# A nanobody against a Streptomyces DUF6233 protein

The nanobody covers the C-terminal end of a DUF6233 domain-containing protein from Streptomyces: a largely hydrophobic helical patch and the acid-rich loops that follow it.

Target sequence: MTPARAASRPRGRRCWRRTGRWRWLRWQLGQVQKRIRDLEEQERAALRWKIQPKTPTSAALLHRGDCGLYQAQIGFIDQDYALVAVTMPDIELCEACRPDIGLGQE

Starting nanobody: QVQLVEYGGGSVQAGGYLRLSCVASGSISSILLMGWYRQAPGKERELVASIVSGGRTIYADSVKGRFTISRDNAKNTVYLQMNSLKPEDTAVYYCAARLYGSGTSDYWGQGTQVTVSS

Predicted structure:
């Protein structure tokens, strides 16, 4: 619909429906775009790792970024740093999320 | 269970070279990575070089360009070629393996002495 405008009082059923259809379509596009952004964030987290710091009673642990047992959203590292981490004897591997499977594959 | 046996240590003058080897036996299909670590008197054990089962290699900054880690899968053997050796490379060198699935299953060899005299 060109112009104008209209925005004035509803113009018959056809005009109102056309305006409502465009608002509905823009809203739907926004929901899809949000879902795409959310999925991309989830995908990035699943492709990353994170380090749970050591405590006085436990060693540091390497997790996948989306680990269900360690859900803190801090300490993320990429694959290169994860490869270094697994070489460090003081860093253990989380048995639940299995950060070792697929690590270093090209 | 994995057993590791190191070979090839010894004494050499600065600028020389040595090649270490580490033969793995036992549950070798479970190995995520094998590597070389070293410990000099009065210092903590440090990574020298490691090779992950997918082939990626990691080196300590102090040895990059001088040392090369490689693996012969048919012989279950990992090698460390050490070139341009310096007195500060003097240490006991240990072969180590870390297995898939366990964060505490590290296996170590008995170590082999490398001495670089000036």
């Amino acid at each position: 619909m060109t112009p104008a405008r209209a925005a004035s009082r509803p113009r018959g059923r056809r005009c109102w429906r056309r305006t409502g259809r465009w608002r509905w379509l823009r809203w739907q596009l926004g929901q899809v775009q949000k879902r795409i952004r959310d999925l991309e964030e989830q995908e990035r987290a699943a492709l990353r790792w994170k380090i749970q710091p050591k405590t006085p009673t436990s060693a540091a642990l390497l997790h996948r970024g989306d680990c269900g047992l360690y859900q803190a959203q801090i300490g993320f590292i990429d694959q290169d740093y994860a490869l270094v981490a697994v070489t460090m004897p003081d860093i253990e591997l989380c048995e639940a999320c299995r950060p070792d499977i697929g690590l270093g594959q090209e | 269970q994995v057993q590791l046996v190191e070979y090839g240590g010894g004494s050499v003058q600065a600028g020389g070279y040595l090649r270490l080897s580490c033969v793995a036996s036992g549950s070798i299909s479970s190995i995520l990575l094998m590597g070389w670590y070293r410990q000099a008197p009065g210092k903590e054990r440090e990574l020298v070089a490691s090779i992950v089962s997918g082939g990626r290699t990691i080196y300590a900054d102090s040895v990059k360009g001088r040392f090369t880690i490689s693996r012969d899968n048919a012989k279950n053997t990992v090698y460390l070629q050490m070139n341009s050796l310096k007195p500060e490379d003097t240490a006991v060198y240990y072969c180590a393996a870390r297995l898939y699935g366990s964060g505490t299953s590290d296996y170590w060899g008995q170590g082999t002495q490398v001495t670089v005299s000036s």

Numbering runs sequentially along each chain, without antibody conventions, and all mutations are in the nanobody. The structures and the effects of mutations are computed, not measured.

## 1. L33E, S50Q and G54Y

In CDR1, L33 packs against target V86 and T87. In CDR2, S50 rests on target T87 and G54 grazes target G104. Predicted binding is far weaker after these mutations, with no reliable pose. A charge beside the hydrophobic helix may be costly, as may the added bulk.

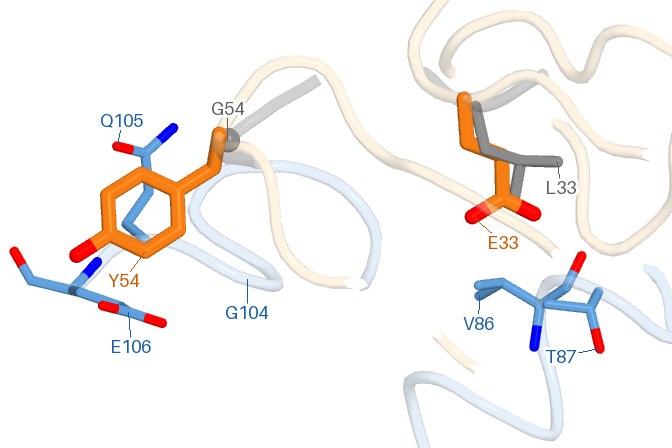
G54Y and L33E overlaid on the starting pose near target V86, T87 and G104, with old side chains gray, new ones orange and target residues blue. These views use one predicted model apiece and draw its polar contacts as dashes; the text counts only contacts that most of the models share.

## 2. Y100D and G101K

Both CDR3 residues meet target D100, Y100 by packing and G101 through a backbone hydrogen bond. The design comes out far behind in the prediction and has no dependable pose. The new aspartate could repel target D100, while lysine may restrict the loop's backbone.

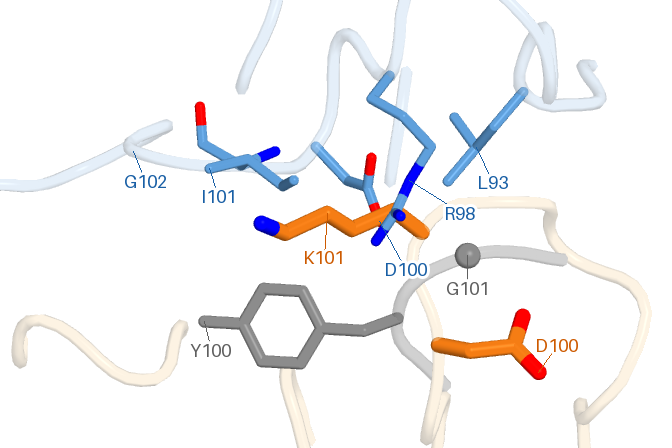
G101K and Y100D overlaid on the starting pose near target R98, D100 and I101.

## 3. R56K, R98Q and G103R

R56 in CDR2 forms salt bridges with target D80 and E106. In CDR3, R98 hydrogen-bonds to the backbone of target V86, M88 and I91, and G103 brushes target E92 and L93. Predicted affinity decreases sharply, and placement becomes uncertain. One suspect is glutamine, which is shorter than arginine and offers fewer hydrogen-bond donors.

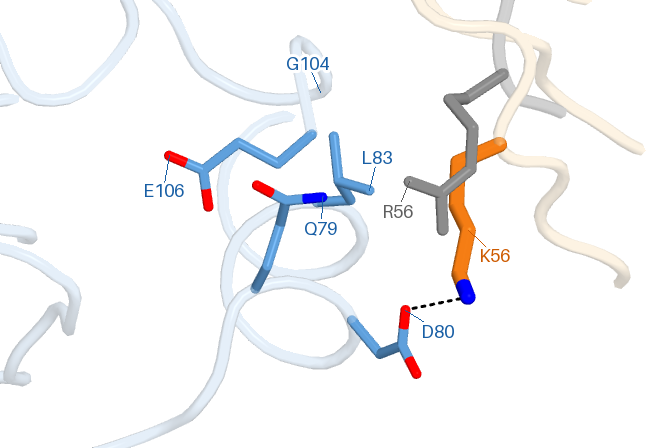
R56K beside target D80, L83 and E106.

## 4. L33F, V52I and G54K

L33 lies against target V86 and T87, V52 in CDR2 against target L83, and G54 just reaches target G104. The combination is predicted to be very harmful, and no clear pose emerges. Every replacement is larger, so crowding is plausible.

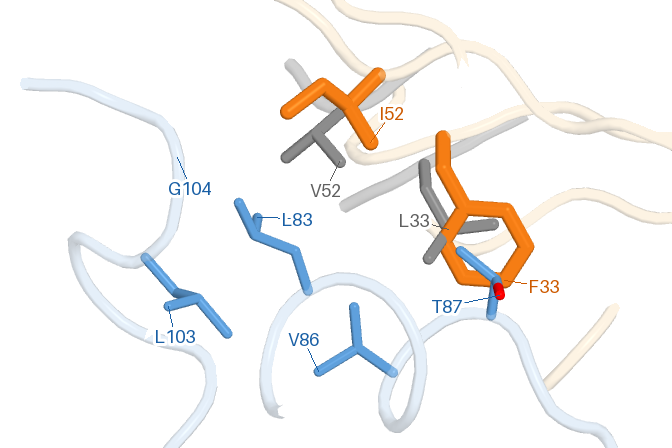
L33F and V52I near target L83, V86 and T87.

## 5. R56H and S102R

R56 pairs with target D80 and E106, while S102 in CDR3 skims target L93 and E95. These mutations are predicted to weaken binding greatly, leaving the pose unresolved. Histidine, short and mostly neutral, probably cannot maintain the salt bridges, though arginine at 102 may also interfere.

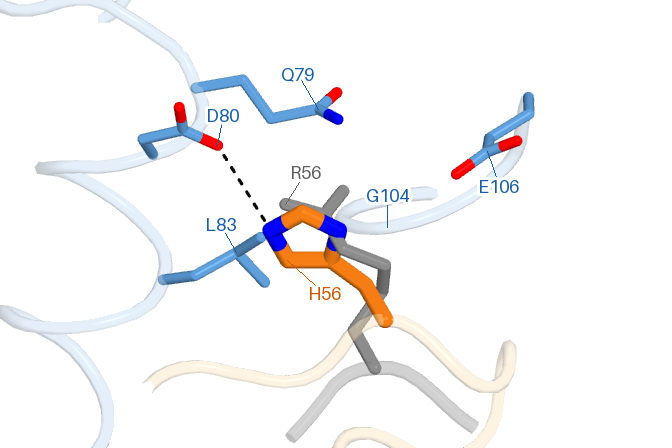
R56H beside target D80, L83 and E106.

## 6. G54E, R98Y and Y100I

G54 lies at the edge of target G104, R98 bonds to the target backbone, and Y100 leans on target D100. Predicted binding is much weaker, without a convincing pose. Tyrosine is unlikely to reproduce arginine's spread of hydrogen bonds, and glutamate adds negative charge near an acidic surface.

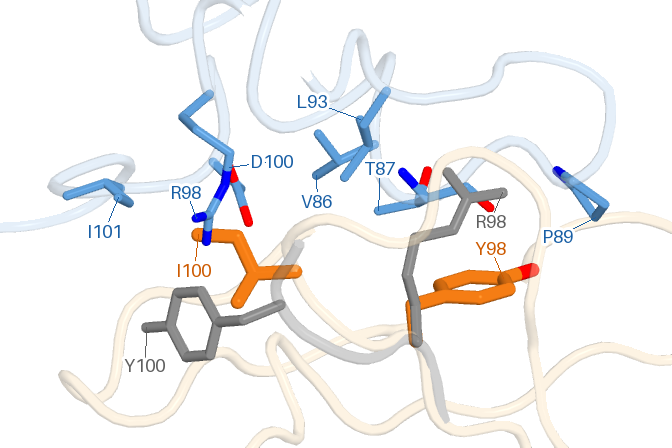
R98Y and Y100I overlaid on the starting pose near target V86, P89 and D100.

## 7. R56K and Y100N

R56 bridges to target D80 and E106 and packs on target L83 and G104; Y100 rests on target D100. The design comes out behind in the prediction. K56 keeps target D80 and L83 but loses E106 and G104, and N100 only grazes target R98 and D100. Either loss could explain the decline. Since a pose survives here, R56K alone probably does not account for design 3.

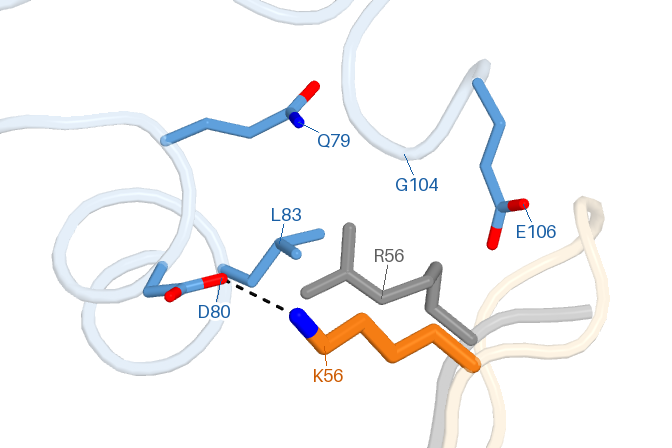
R56K among target D80, L83, G104 and E106.

## 8. R98W, S102Y and D106M

Within CDR3, R98 bonds to the backbone of target V86, M88 and I91, S102 skims target L93 and E95, and D106 brushes target P89. Predicted affinity decreases steeply, and the model finds no firm placement. As with glutamine and tyrosine, losing R98's hydrogen bonds is a likely contributor, though no design tests it alone.

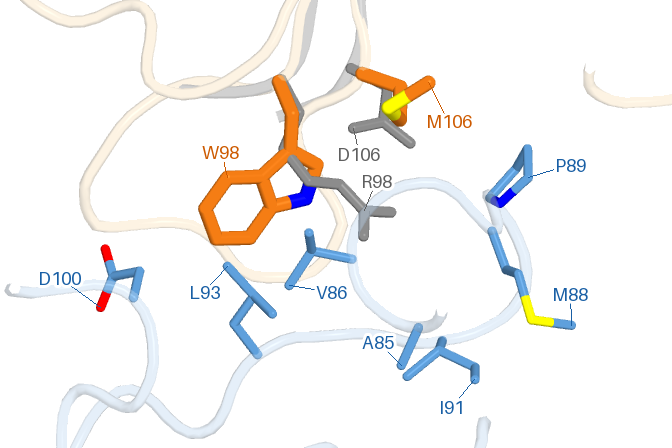
R98W and D106M overlaid on the starting pose near target V86, M88, P89 and I91.

## 9. G101V

The backbone of G101 hydrogen-bonds to target D100. This single mutation is predicted to weaken binding drastically, with no trustworthy pose. Glycine permits tight turns and close approaches that a branched valine probably prevents.

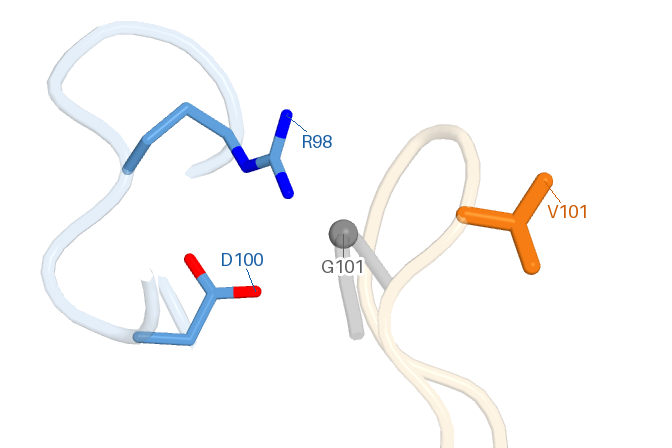
G101V overlaid on the starting pose beside target R98 and D100.

## 10. L33I, R56T and G101N

L33 contacts target V86 and T87, R56 pairs with target D80 and E106, and G101 bonds to target D100. The design falls far behind in the prediction, its pose uncertain. Threonine cannot form salt bridges, and asparagine again removes the glycine, so several causes are possible.

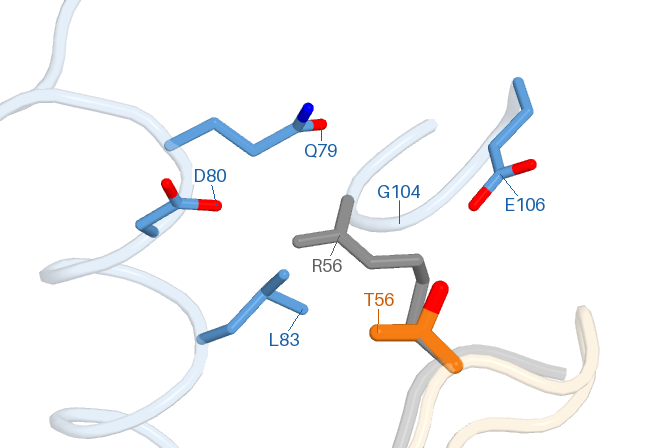
R56T overlaid on the starting pose near target D80, L83 and E106.

## 11. I58V and T104S

I58 in CDR2 packs on target L83, and T104 in CDR3 on target E92. Predicted binding is stronger, making this the best design so far, and both mutations carry forward.

V58 touches target L83, V84 and T87, while S104 has no stable target contact. Nanobody S102 gains packing and a hydrogen bond with target E95, and L33 loses target T87. The smaller side chains may let the surfaces settle together, but neither can be credited separately.

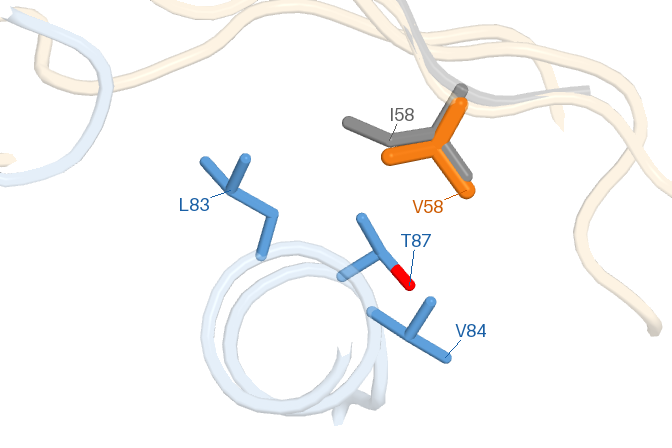
I58V against target L83, V84 and T87.

## 12. L33I

In the best design so far, L33 packs on target V86. Predicted affinity decreases greatly with isoleucine, and no reliable pose remains. The two residues match in size and are both hydrophobic, so shape is the likely issue: branching next to the backbone may not fit here.

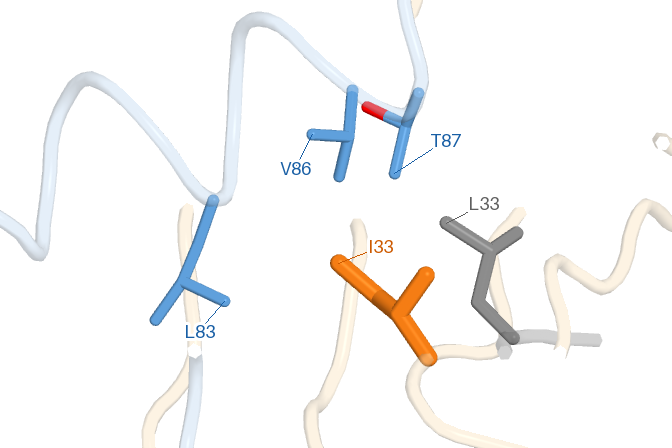
L33I near target L83, V86 and T87.

## 13. S53Y, G54D and D106T

All three make glancing contacts: S53 in CDR2 with target Q105, G54 with target G104 and Q105, and D106 with target P89. The set is predicted to be very harmful and yields no clear pose. Such light contacts explain little, although CDR2 may lack room for larger residues.

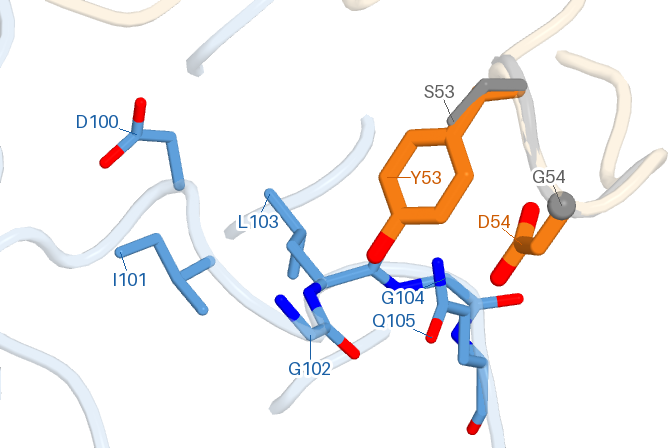
G54D and S53Y overlaid on the earlier pose near target G104 and Q105.

## 14. L32V, L33F and R56K

L32 in CDR1 grazes target L93 and D100, L33 rests on target V86, and R56 pairs with target D80 while touching L83 and G104. Predicted binding is far weaker, and placement is unresolved. L33F, shared with design 4, is a suspect, given how shape-sensitive that position appears.

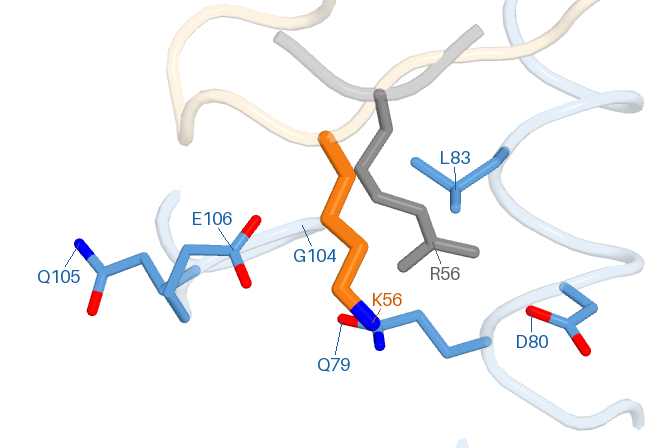
R56K near target D80, L83 and G104.

## 15. G54N and S102Y

G54 brushes target G104 and Q105, while S102 packs against target E95 and hydrogen-bonds to it. The pair comes out well behind in the prediction, lacking a dependable pose. Tyrosine may be too long to preserve serine's bond, or position 54 may have no space for a side chain.

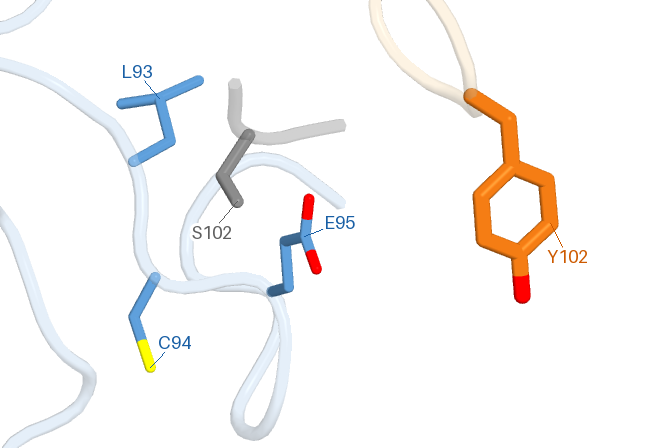
S102Y overlaid on the earlier pose beside target L93 and E95.

## 16. D106F

Nanobody D106 makes only slight contact with target P89. Phenylalanine is predicted to strengthen binding and joins I58V and T104S in the best design so far.

F106 packs against target T87, M88 and P89, a largely nonpolar patch that probably suits a ring better than a charge. Methionine and threonine were tried here only alongside other mutations, so their own effects are unknown. In CDR2, V52 now touches target G104, and S53 and G54 hydrogen-bond to its backbone, while R56 loses contact with it.

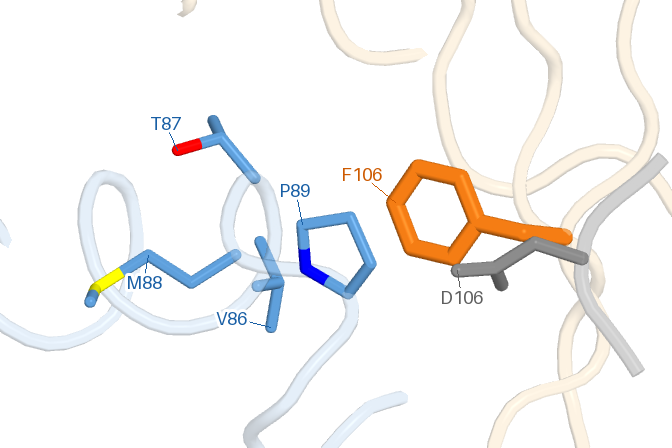
D106F against target T87, M88 and P89.

## 17. M34I, Y100F and S105P

M34 in CDR1 and S105 in CDR3 have no lasting target contacts; Y100 packs on target D100, I101 and G104. Predicted affinity increases, and all three mutations are kept.

I34 and P105 remain off the target, and F100 retains only target D100. The backbone of nanobody G103 gains a hydrogen bond to target E95, and nanobody S104 packs on target L93. R56 regains target G104 as V52, S53 and G54 lose it. Proline may stiffen CDR3 in a useful shape, but the contacts do not reveal which mutation helps.

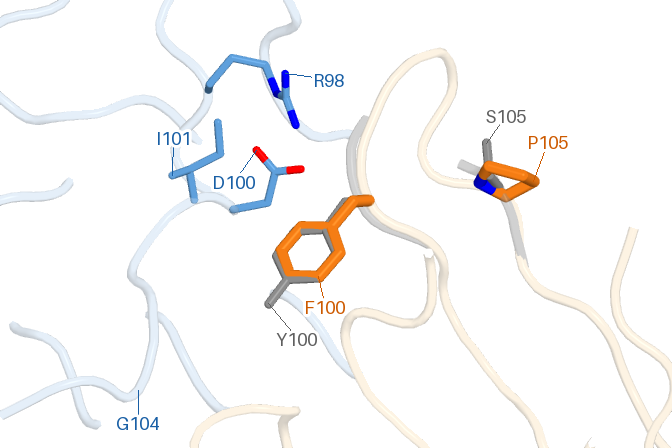
Y100F and S105P, with target R98, D100, I101 and G104.

## The resulting nanobody

Design 17 is the overall best, carrying M34I, I58V, Y100F, T104S, S105P and D106F. Its predicted binding is far stronger than the starting design's, and its interface is modelled with confidence.

Final sequence: QVQLVEYGGGSVQAGGYLRLSCVASGSISSILLIGWYRQAPGKERELVASIVSGGRTVYADSVKGRFTISRDNAKNTVYLQMNSLKPEDTAVYYCAARLFGSGSPFYWGQGTQVTVSS

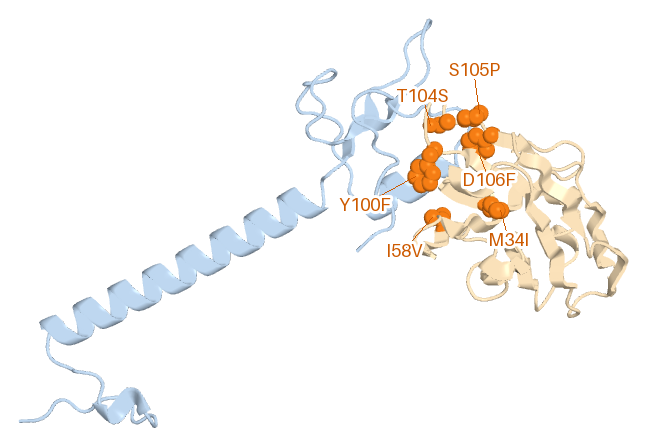
The whole final complex, with the target pale blue, the nanobody pale orange and the mutated side chains as orange spheres.

## What the predictions favor

On the target helix from L83 to T87, the predictions favor closely fitted hydrophobic side chains: nanobody L33, V52 and V58, supported by framework L47 and a backbone contact from Y37. Around target P89 they favor aromatic packing by nanobody F106 and W108.

The polar anchors are nanobody R56, paired with target D80 and E106, and nanobody R98, bonded to the backbone of target V86, M88 and I91. Target D100 is met by nanobody L32, a ring at 100 and the backbone of G101. Small residues at nanobody 102 to 104 lie along target L93 and E95.

The clearest mutations to avoid are L33I and G101V, each predicted to be very harmful alone. Replacing either arginine or enlarging G54 or S102 also looks unfavorable, though that evidence comes only from combined mutations.